User: What surface does this nanobody cover on its target, the NIF system FeS cluster assembly NifU N-terminal domain-containing protein of Mycoplasmopsis gallinacea?

Target: MHFNPNDAREIIMSNYKKAKEHKNVFHFVSETCSDDIFLYAKFENDVLVDYDYTAKGCSVFLSATEIFLNLVKNKTRNQIKELYALFDQFINQENLTEEQVKSLGDLWVFFNVKTHLNRVACALLTPKNLEKL

Starting binder: QVQLVESGGGLVQPGGSLRLSCAASGFTISDYVMGWYRQAPGKQRELVARFFRNGFTTYADSVKGRFTISGDNAKNTVYLQMNSLKPEDTAVYYCNANSGLAGDSGEVEDYWGQGTQVTVSS

Predicted complex (target, then binder):
Amino acid sequence: MHFNPNDAREIIMSNYKKAKEHKNVFHFVSETCSDDIFLYAKFENDVLVDYDYTAKGCSVFLSATEIFLNLVKNKTRNQIKELYALFDQFINQENLTEEQVKSLGDLWVFFNVKTHLNRVACALLTPKNLEKL
Amino acid sequence: QVQLVESGGGLVQPGGSLRLSCAASGFTISDYVMGWYRQAPGKQRELVARFFRNGFTTYADSVKGRFTISGDNAKNTVYLQMNSLKPEDTAVYYCNANSGLAGDSGEVEDYWGQGTQVTVSS
Repeated sequence: MHFNPNDAREIIMSNYKKAKEHKNVFHFVSETCSDDIFLYAKFENDVLVDYDYTAKGCSVFLSATEIFLNLVKNKTRNQIKELYALFDQFINQENLTEEQVKSLGDLWVFFNVKTHLNRVACALLTPKNLEKL
Repeated sequence: QVQLVESGGGLVQPGGSLRLSCAASGFTISDYVMGWYRQAPGKQRELVARFFRNGFTTYADSVKGRFTISGDNAKNTVYLQMNSLKPEDTAVYYCNANSGLAGDSGEVEDYWGQGTQVTVSS
């Protein structure tokens, strides 16, 4: 099986061309590394009802993007902001309750990004920018 | 050279207690998320508890309040204290160590022990 992240980029670019009058496509880039994402994100009644994306960068960035977006699909902007804040606190090794850690779902795999090679910016690129939408 | 060796399983009556131990070698447990999983016959392996650096713990709903995961960094060992055991807790219990994803290459270390049988039967 040939994995190609550019398949997702083709999907996003096709939808980007259709949606550019509606401004549902966003471009986030890292200021400190080569991480790059084009994100289609549609909100209806304050809920993220659909998304797609194409991205390239390090494995931490790509994996965090996929996991975070899956967790926040069908969530409100406030729920997205709350999850982002919890994830940021978790990565920075701040104390969280058991229920808060459980709410992170599979994001727990990033518990060590700060101390290993300080990949905090990679893990938070998509969450940080998405919560501002 | 990495090993996880579980011990402390056995046969116990309902309402009883057991303490499982997972002795780790070849790595330092504080660099990993340590966990206990269990698999009953005919079922998928399920998470029981996780132990994070700094003492964070999470539990499956079915064991919350009855089971406690803890770590002893000096002995490089993780424990699962199981109280108020029920027949539904009967399973092979596996220790797990997961490094998480922190590097560019996507490498994740995911180590498993061979398991220890816990049987709760009257």

Reply: It covers a mostly helical surface, including the target's aromatic Phe90, Trp108 and Phe111 and charged Glu98 and Lys102. Numbering is sequential along each chain, not by antibody convention. All structures here are computed, so every binding effect is a prediction.

User: If V33L and A102G are made, does binding suffer?

Reply: Yes, predicted binding suffers. In CDR1, Leu33 lies against target Trp108 and Phe111 as valine does. In CDR3, Gly102 gives up alanine's packing with target Asn112, Val113 and His116, a possible cost. The starting binder remains the working design.

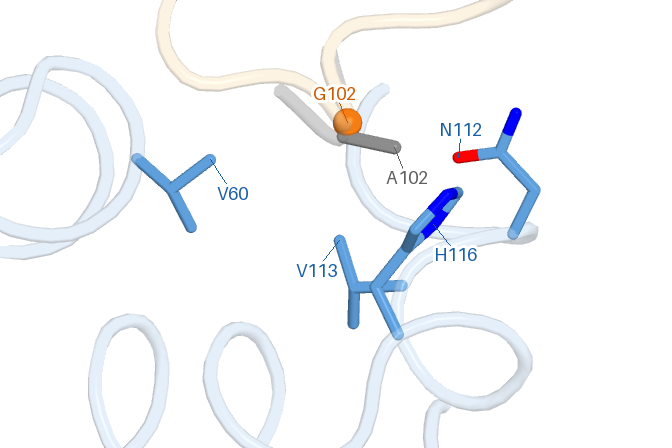
A102G near target Val60, Asn112, Val113 and His116, with the old side chain gray, the new orange and target residues blue. In every panel, a dashed line is a polar contact in that particular model; the text goes by what most predictions agree on, which may be fewer bonds.

User: Briefly, how do Y32S and D104T change binding?

Reply: They sharply erode predicted binding. Beforehand, binder Tyr32 grazes target Phe111, while Asp104 bonds to target Ser59 and pairs with Arg119. The variant cannot be placed reliably, leaving the cause open.

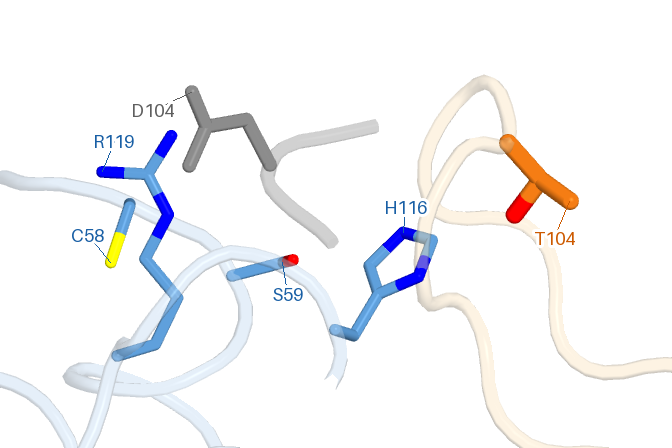
D104T laid onto the earlier pose, near target Cys58, Ser59, His116 and Arg119.

User: True or false: the variant with R53T and L101I binds less tightly than the working design.

Reply: False; it is predicted to bind more tightly. In CDR2, Thr53 trades arginine's hydrogen bond to target Asn112 for packing against Phe111. In CDR3, Ile101 keeps leucine's contacts with target Val60 and Phe110 and its backbone bond to Val109, and now also packs against that valine. Both branched side chains may suit this nonpolar patch, and both carry forward.

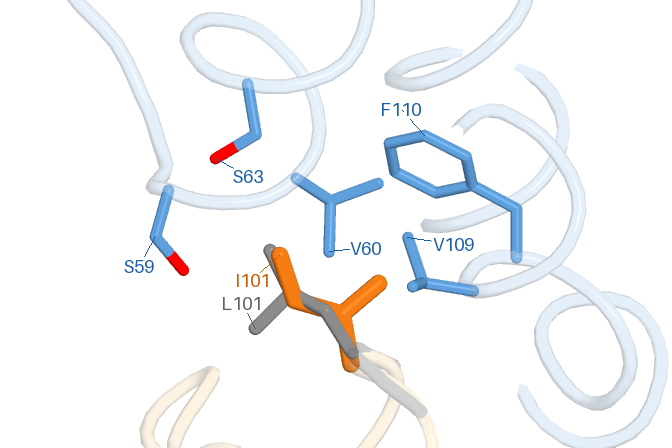
L101I with target Ser59, Val60, Ser63, Val109 and Phe110.

User: Do T57D, G100N and G103S strengthen or weaken the complex?

Reply: They greatly weaken the modelled complex, and no dependable pose emerges. The original residues only brush the target, Thr57 near its Glu98. Charge repulsion there, or reduced glycine flexibility in CDR3, could be responsible.

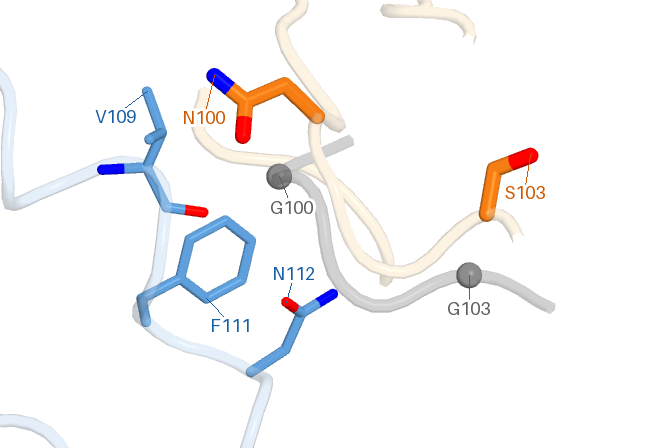
G100N and G103S laid onto the earlier pose, near target Val109, Phe111 and Asn112.

User: What is the expected effect of N98D and A102G?

Reply: They are expected to diminish binding greatly. Binder Asn98 rests against target Trp108, where a charge may be unwelcome, and Ala102 skims target Val113. Without a trustworthy new pose, neither mutation can be singled out.

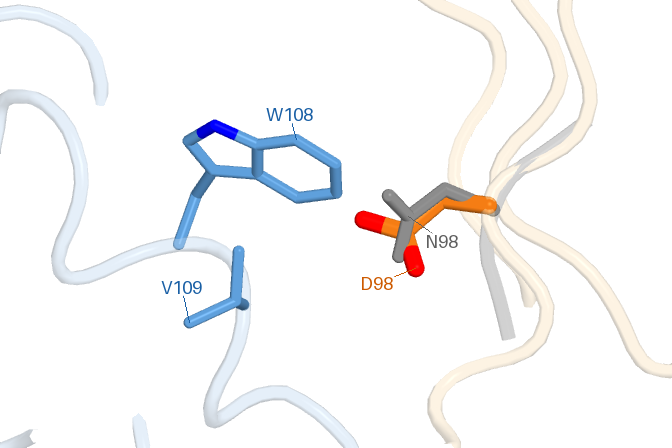
N98D laid onto the earlier pose, near target Trp108 and Val109.

User: What happens to affinity with V33M, R50I and A102Y?

Reply: Predicted affinity falls steeply. Binder Val33 and Arg50 both contact target Trp108, so replacing them may spoil that fit, while tyrosine adds bulk near target His116. The new arrangement is uncertain.

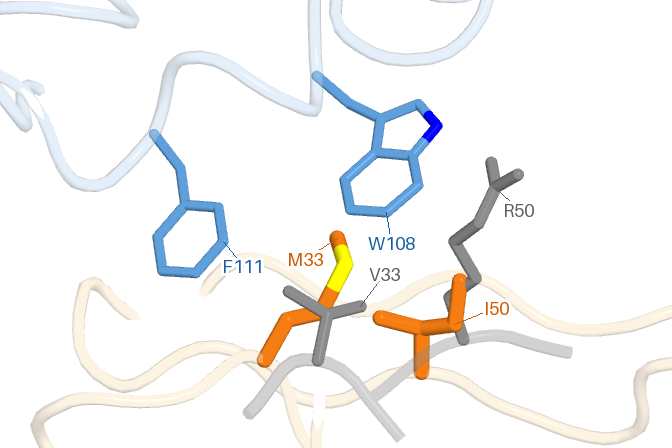
V33M and R50I with target Trp108 and Phe111.

User: Would binding suffer with F52W, T53E and D104N?

Reply: Yes, modelled binding suffers. Trp52 adds target Phe111 to phenylalanine's contacts, but Glu53 loses threonine's hold on that ring, perhaps because a carboxylate suits it poorly. Binder position 104 stays peripheral, and Ile101 loses target Val60.

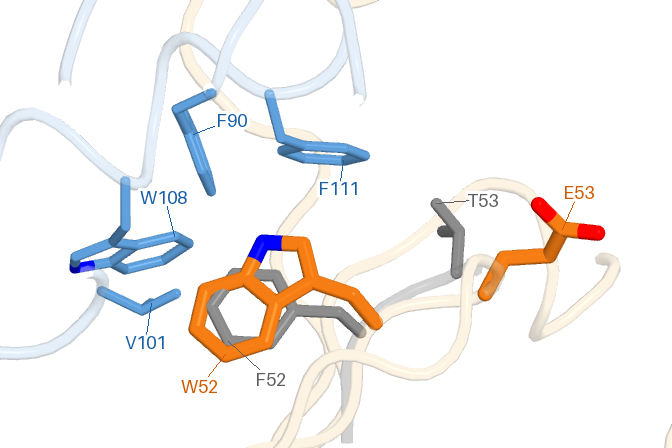
F52W and T53E with target Phe90, Val101, Trp108 and Phe111.

User: How do V33L, T57P and A102G affect binding?

Reply: They severely erode computed binding, leaving no credible pose. Leucine enlarges a residue touching target Trp108, proline constrains CDR2 and glycine loosens CDR3; any might disturb the fit.

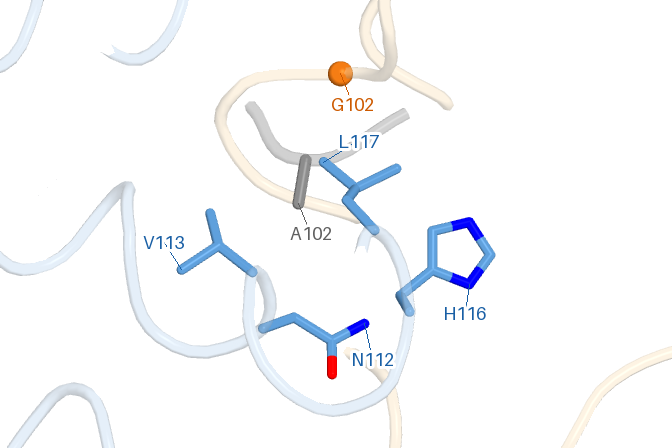
A102G with target Asn112, Val113, His116 and Leu117.

User: True or false: N98Y with G100S binds less tightly than the working design.

Reply: True, it is predicted to bind far less tightly. Tyr98 extends asparagine's contact with target Trp108 to Val109 and Phe111, and Ser100 turns glycine's faint touch into hydrogen bonds with target Asn112 and His116. However, binder Phe56 loses target Thr97 and Glu98, and binder Lys64 approaches the like-charged target Lys102. These shifts do not clearly explain so large a drop.

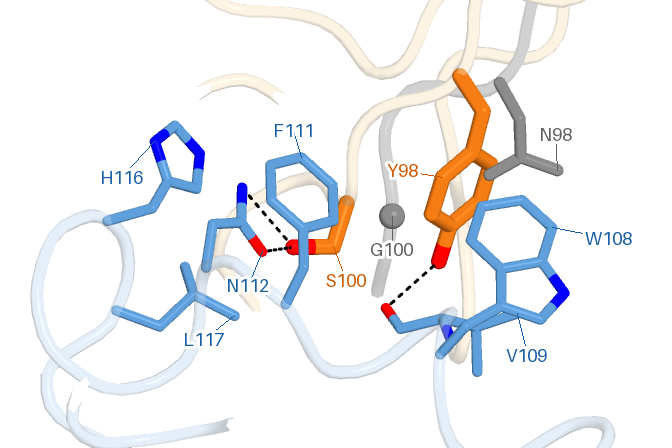
N98Y and G100S with target Trp108, Val109, Phe111, Asn112 and His116.

User: Do F56I, Y59R and G103A strengthen or weaken the complex?

Reply: They strengthen the predicted complex and join the working design. In CDR2, Ile56 keeps target Leu96 and Val101 while shedding phenylalanine's contacts with Thr97 and Glu98. Arg59 retains backbone bonds to target Glu98 and Lys102 and takes over the Glu98 salt bridge from binder Lys64. Ala103, like glycine, makes little contact. Compact packing beside a better-placed charge may explain the gain.

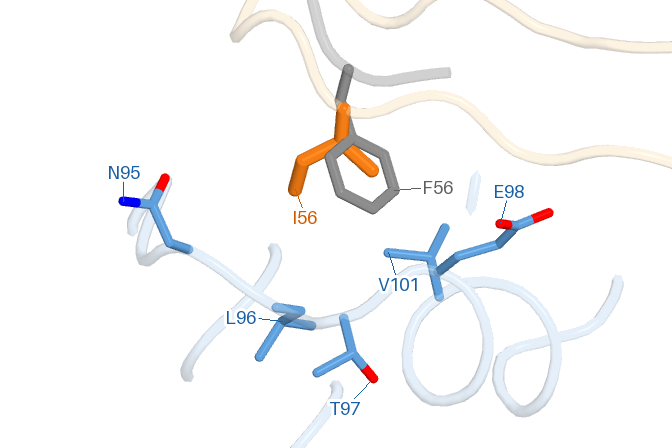
F56I with target Asn95, Leu96, Thr97, Glu98 and Val101.

User: What effect should I expect from V33I and D104T?

Reply: Essentially none is expected, so neither is kept. Ile33 preserves valine's packing with target Trp108 and Phe111. Thr104 loses the backbone bond to target Ser59, perhaps offset by binder Phe52 and Asn54 reaching target Phe111.

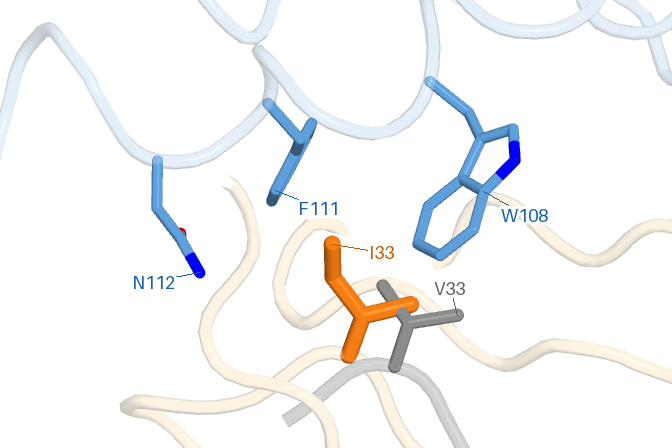
V33I with target Trp108, Phe111 and Asn112.

User: What happens to affinity when N54Y and I56Q are introduced?

Reply: Computed affinity falls. Tyr54 settles against target Phe90 and Gln93, where asparagine hardly engages. Gln56 keeps target Val101 but exchanges packing on Leu96 for a bond to its backbone, and binder Thr58 loses target Lys102. The lost packing may outweigh the gains.

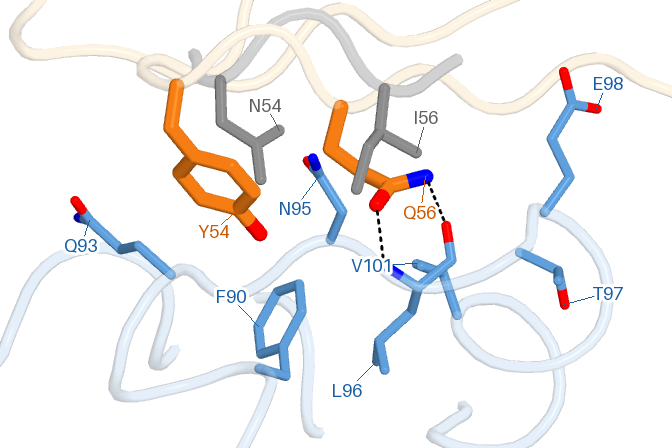
I56Q and N54Y with target Phe90, Gln93, Leu96 and Val101.

User: If N98Y and S105G are made, does binding suffer?

Reply: No, predicted binding holds steady, and the working design stays. Tyr98 again spreads across target Trp108, Val109 and Phe111, but binder Ile101 loses its backbone bond to target Val109. Binder position 105 remains marginal. Tyrosine is evidently tolerable here, so the earlier drop may reflect G100S or the different background.

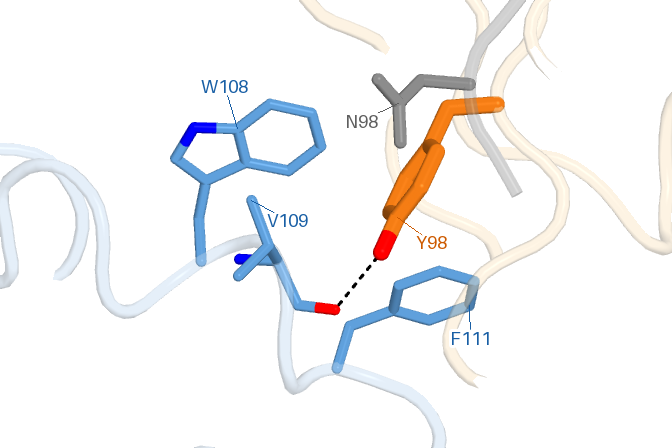
N98Y with target Trp108, Val109 and Phe111.

User: Briefly, what do T53V, I56F and R59Y do to binding?

Reply: They erode modelled binding heavily. Val53 contacts target Phe111 as threonine does. Phe56 regains target Thr97 and Glu98, and Tyr59 cedes the Glu98 salt bridge to binder Lys64. This supports the value of Ile56 and Arg59, although valine may share responsibility.

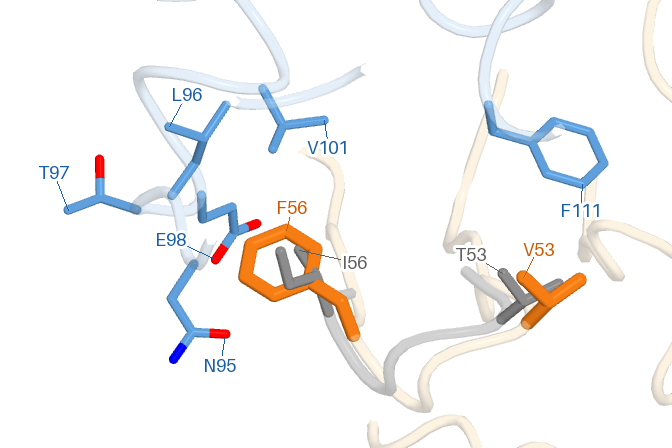
I56F and T53V with target Leu96, Thr97, Glu98, Val101 and Phe111.

User: True or false: V33Y with I101F binds less tightly than the working design.

Reply: True, as predicted. Tyr33 keeps valine's partners and adds hydrogen bonds around target Asn112. Phe101 reaches target Ser63 but loses isoleucine's packing and backbone bond with Val109, while binder Phe52, Thr53 and Thr58 also lose contacts. The larger rings may displace their neighbours.

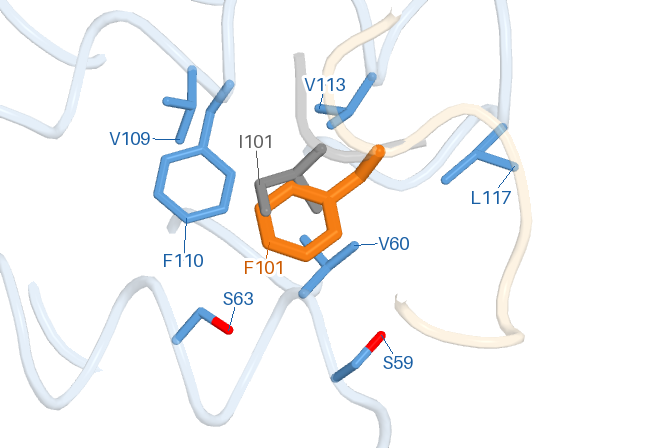
I101F with target Val60, Ser63, Val109 and Phe110.

User: Do N54R and S99I strengthen or weaken the complex?

Reply: They strengthen the computed complex, and both are kept. Arg54 lies against target Gln93, which the shorter asparagine only grazes. Ile99 keeps serine's backbone bond to target Asn112, and binder Gly106 gains one to target Ser63. Longer reach in CDR2 or a steadier CDR3 could contribute.

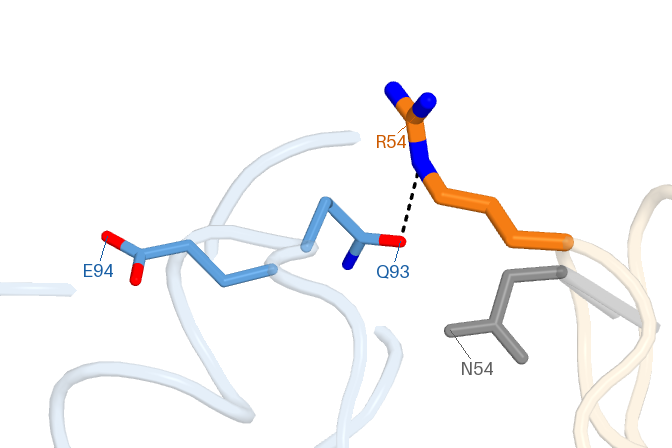
N54R with target Gln93 and Glu94.

User: Which design is best overall?

Reply: The one carrying R53T, N54R, F56I, Y59R, S99I, L101I and G103A: QVQLVESGGGLVQPGGSLRLSCAASGFTISDYVMGWYRQAPGKQRELVARFFTRGITTRADSVKGRFTISGDNAKNTVYLQMNSLKPEDTAVYYCNANIGIAADSGEVEDYWGQGTQVTVSS

It is predicted to bind far better than the start, with moderate confidence in its interface.

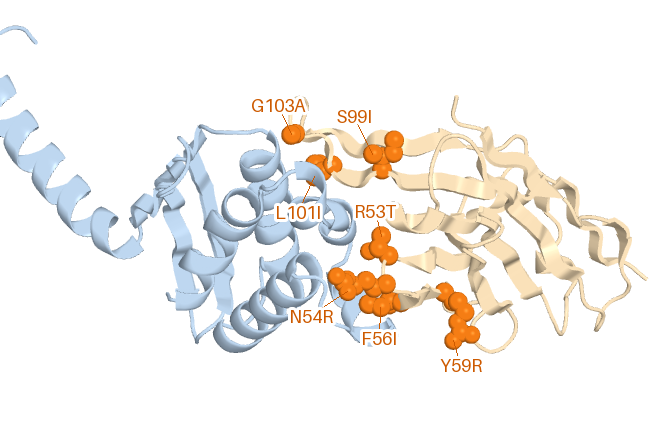
The final complex, with the target pale blue, the binder pale orange and changed side chains as orange spheres.

User: What does this target want from a binder?

Reply: The predictions favor covering target Trp108 and Phe111 with a compact branched residue at binder position 33, alongside Arg50, aromatic Phe52, small uncharged Thr53 and neutral Asn98. They favor isoleucine at binder 56 against target Leu96 and Val101, and at binder 101 against target Phe110, with its backbone bonded to Val109. Binder Arg59, Asp61 and Lys64 complement target Glu98, Lys102 and Glu99 respectively, while the long binder Arg54 reaches target Gln93.

Because the mutations come in groups, individual preferences remain inferences. The predictions disfavor combinations that replace binder Gly100 or Ala102, put acids at binder 53, 57 or 98, or add bulky rings at the expense of existing packing and backbone bonds.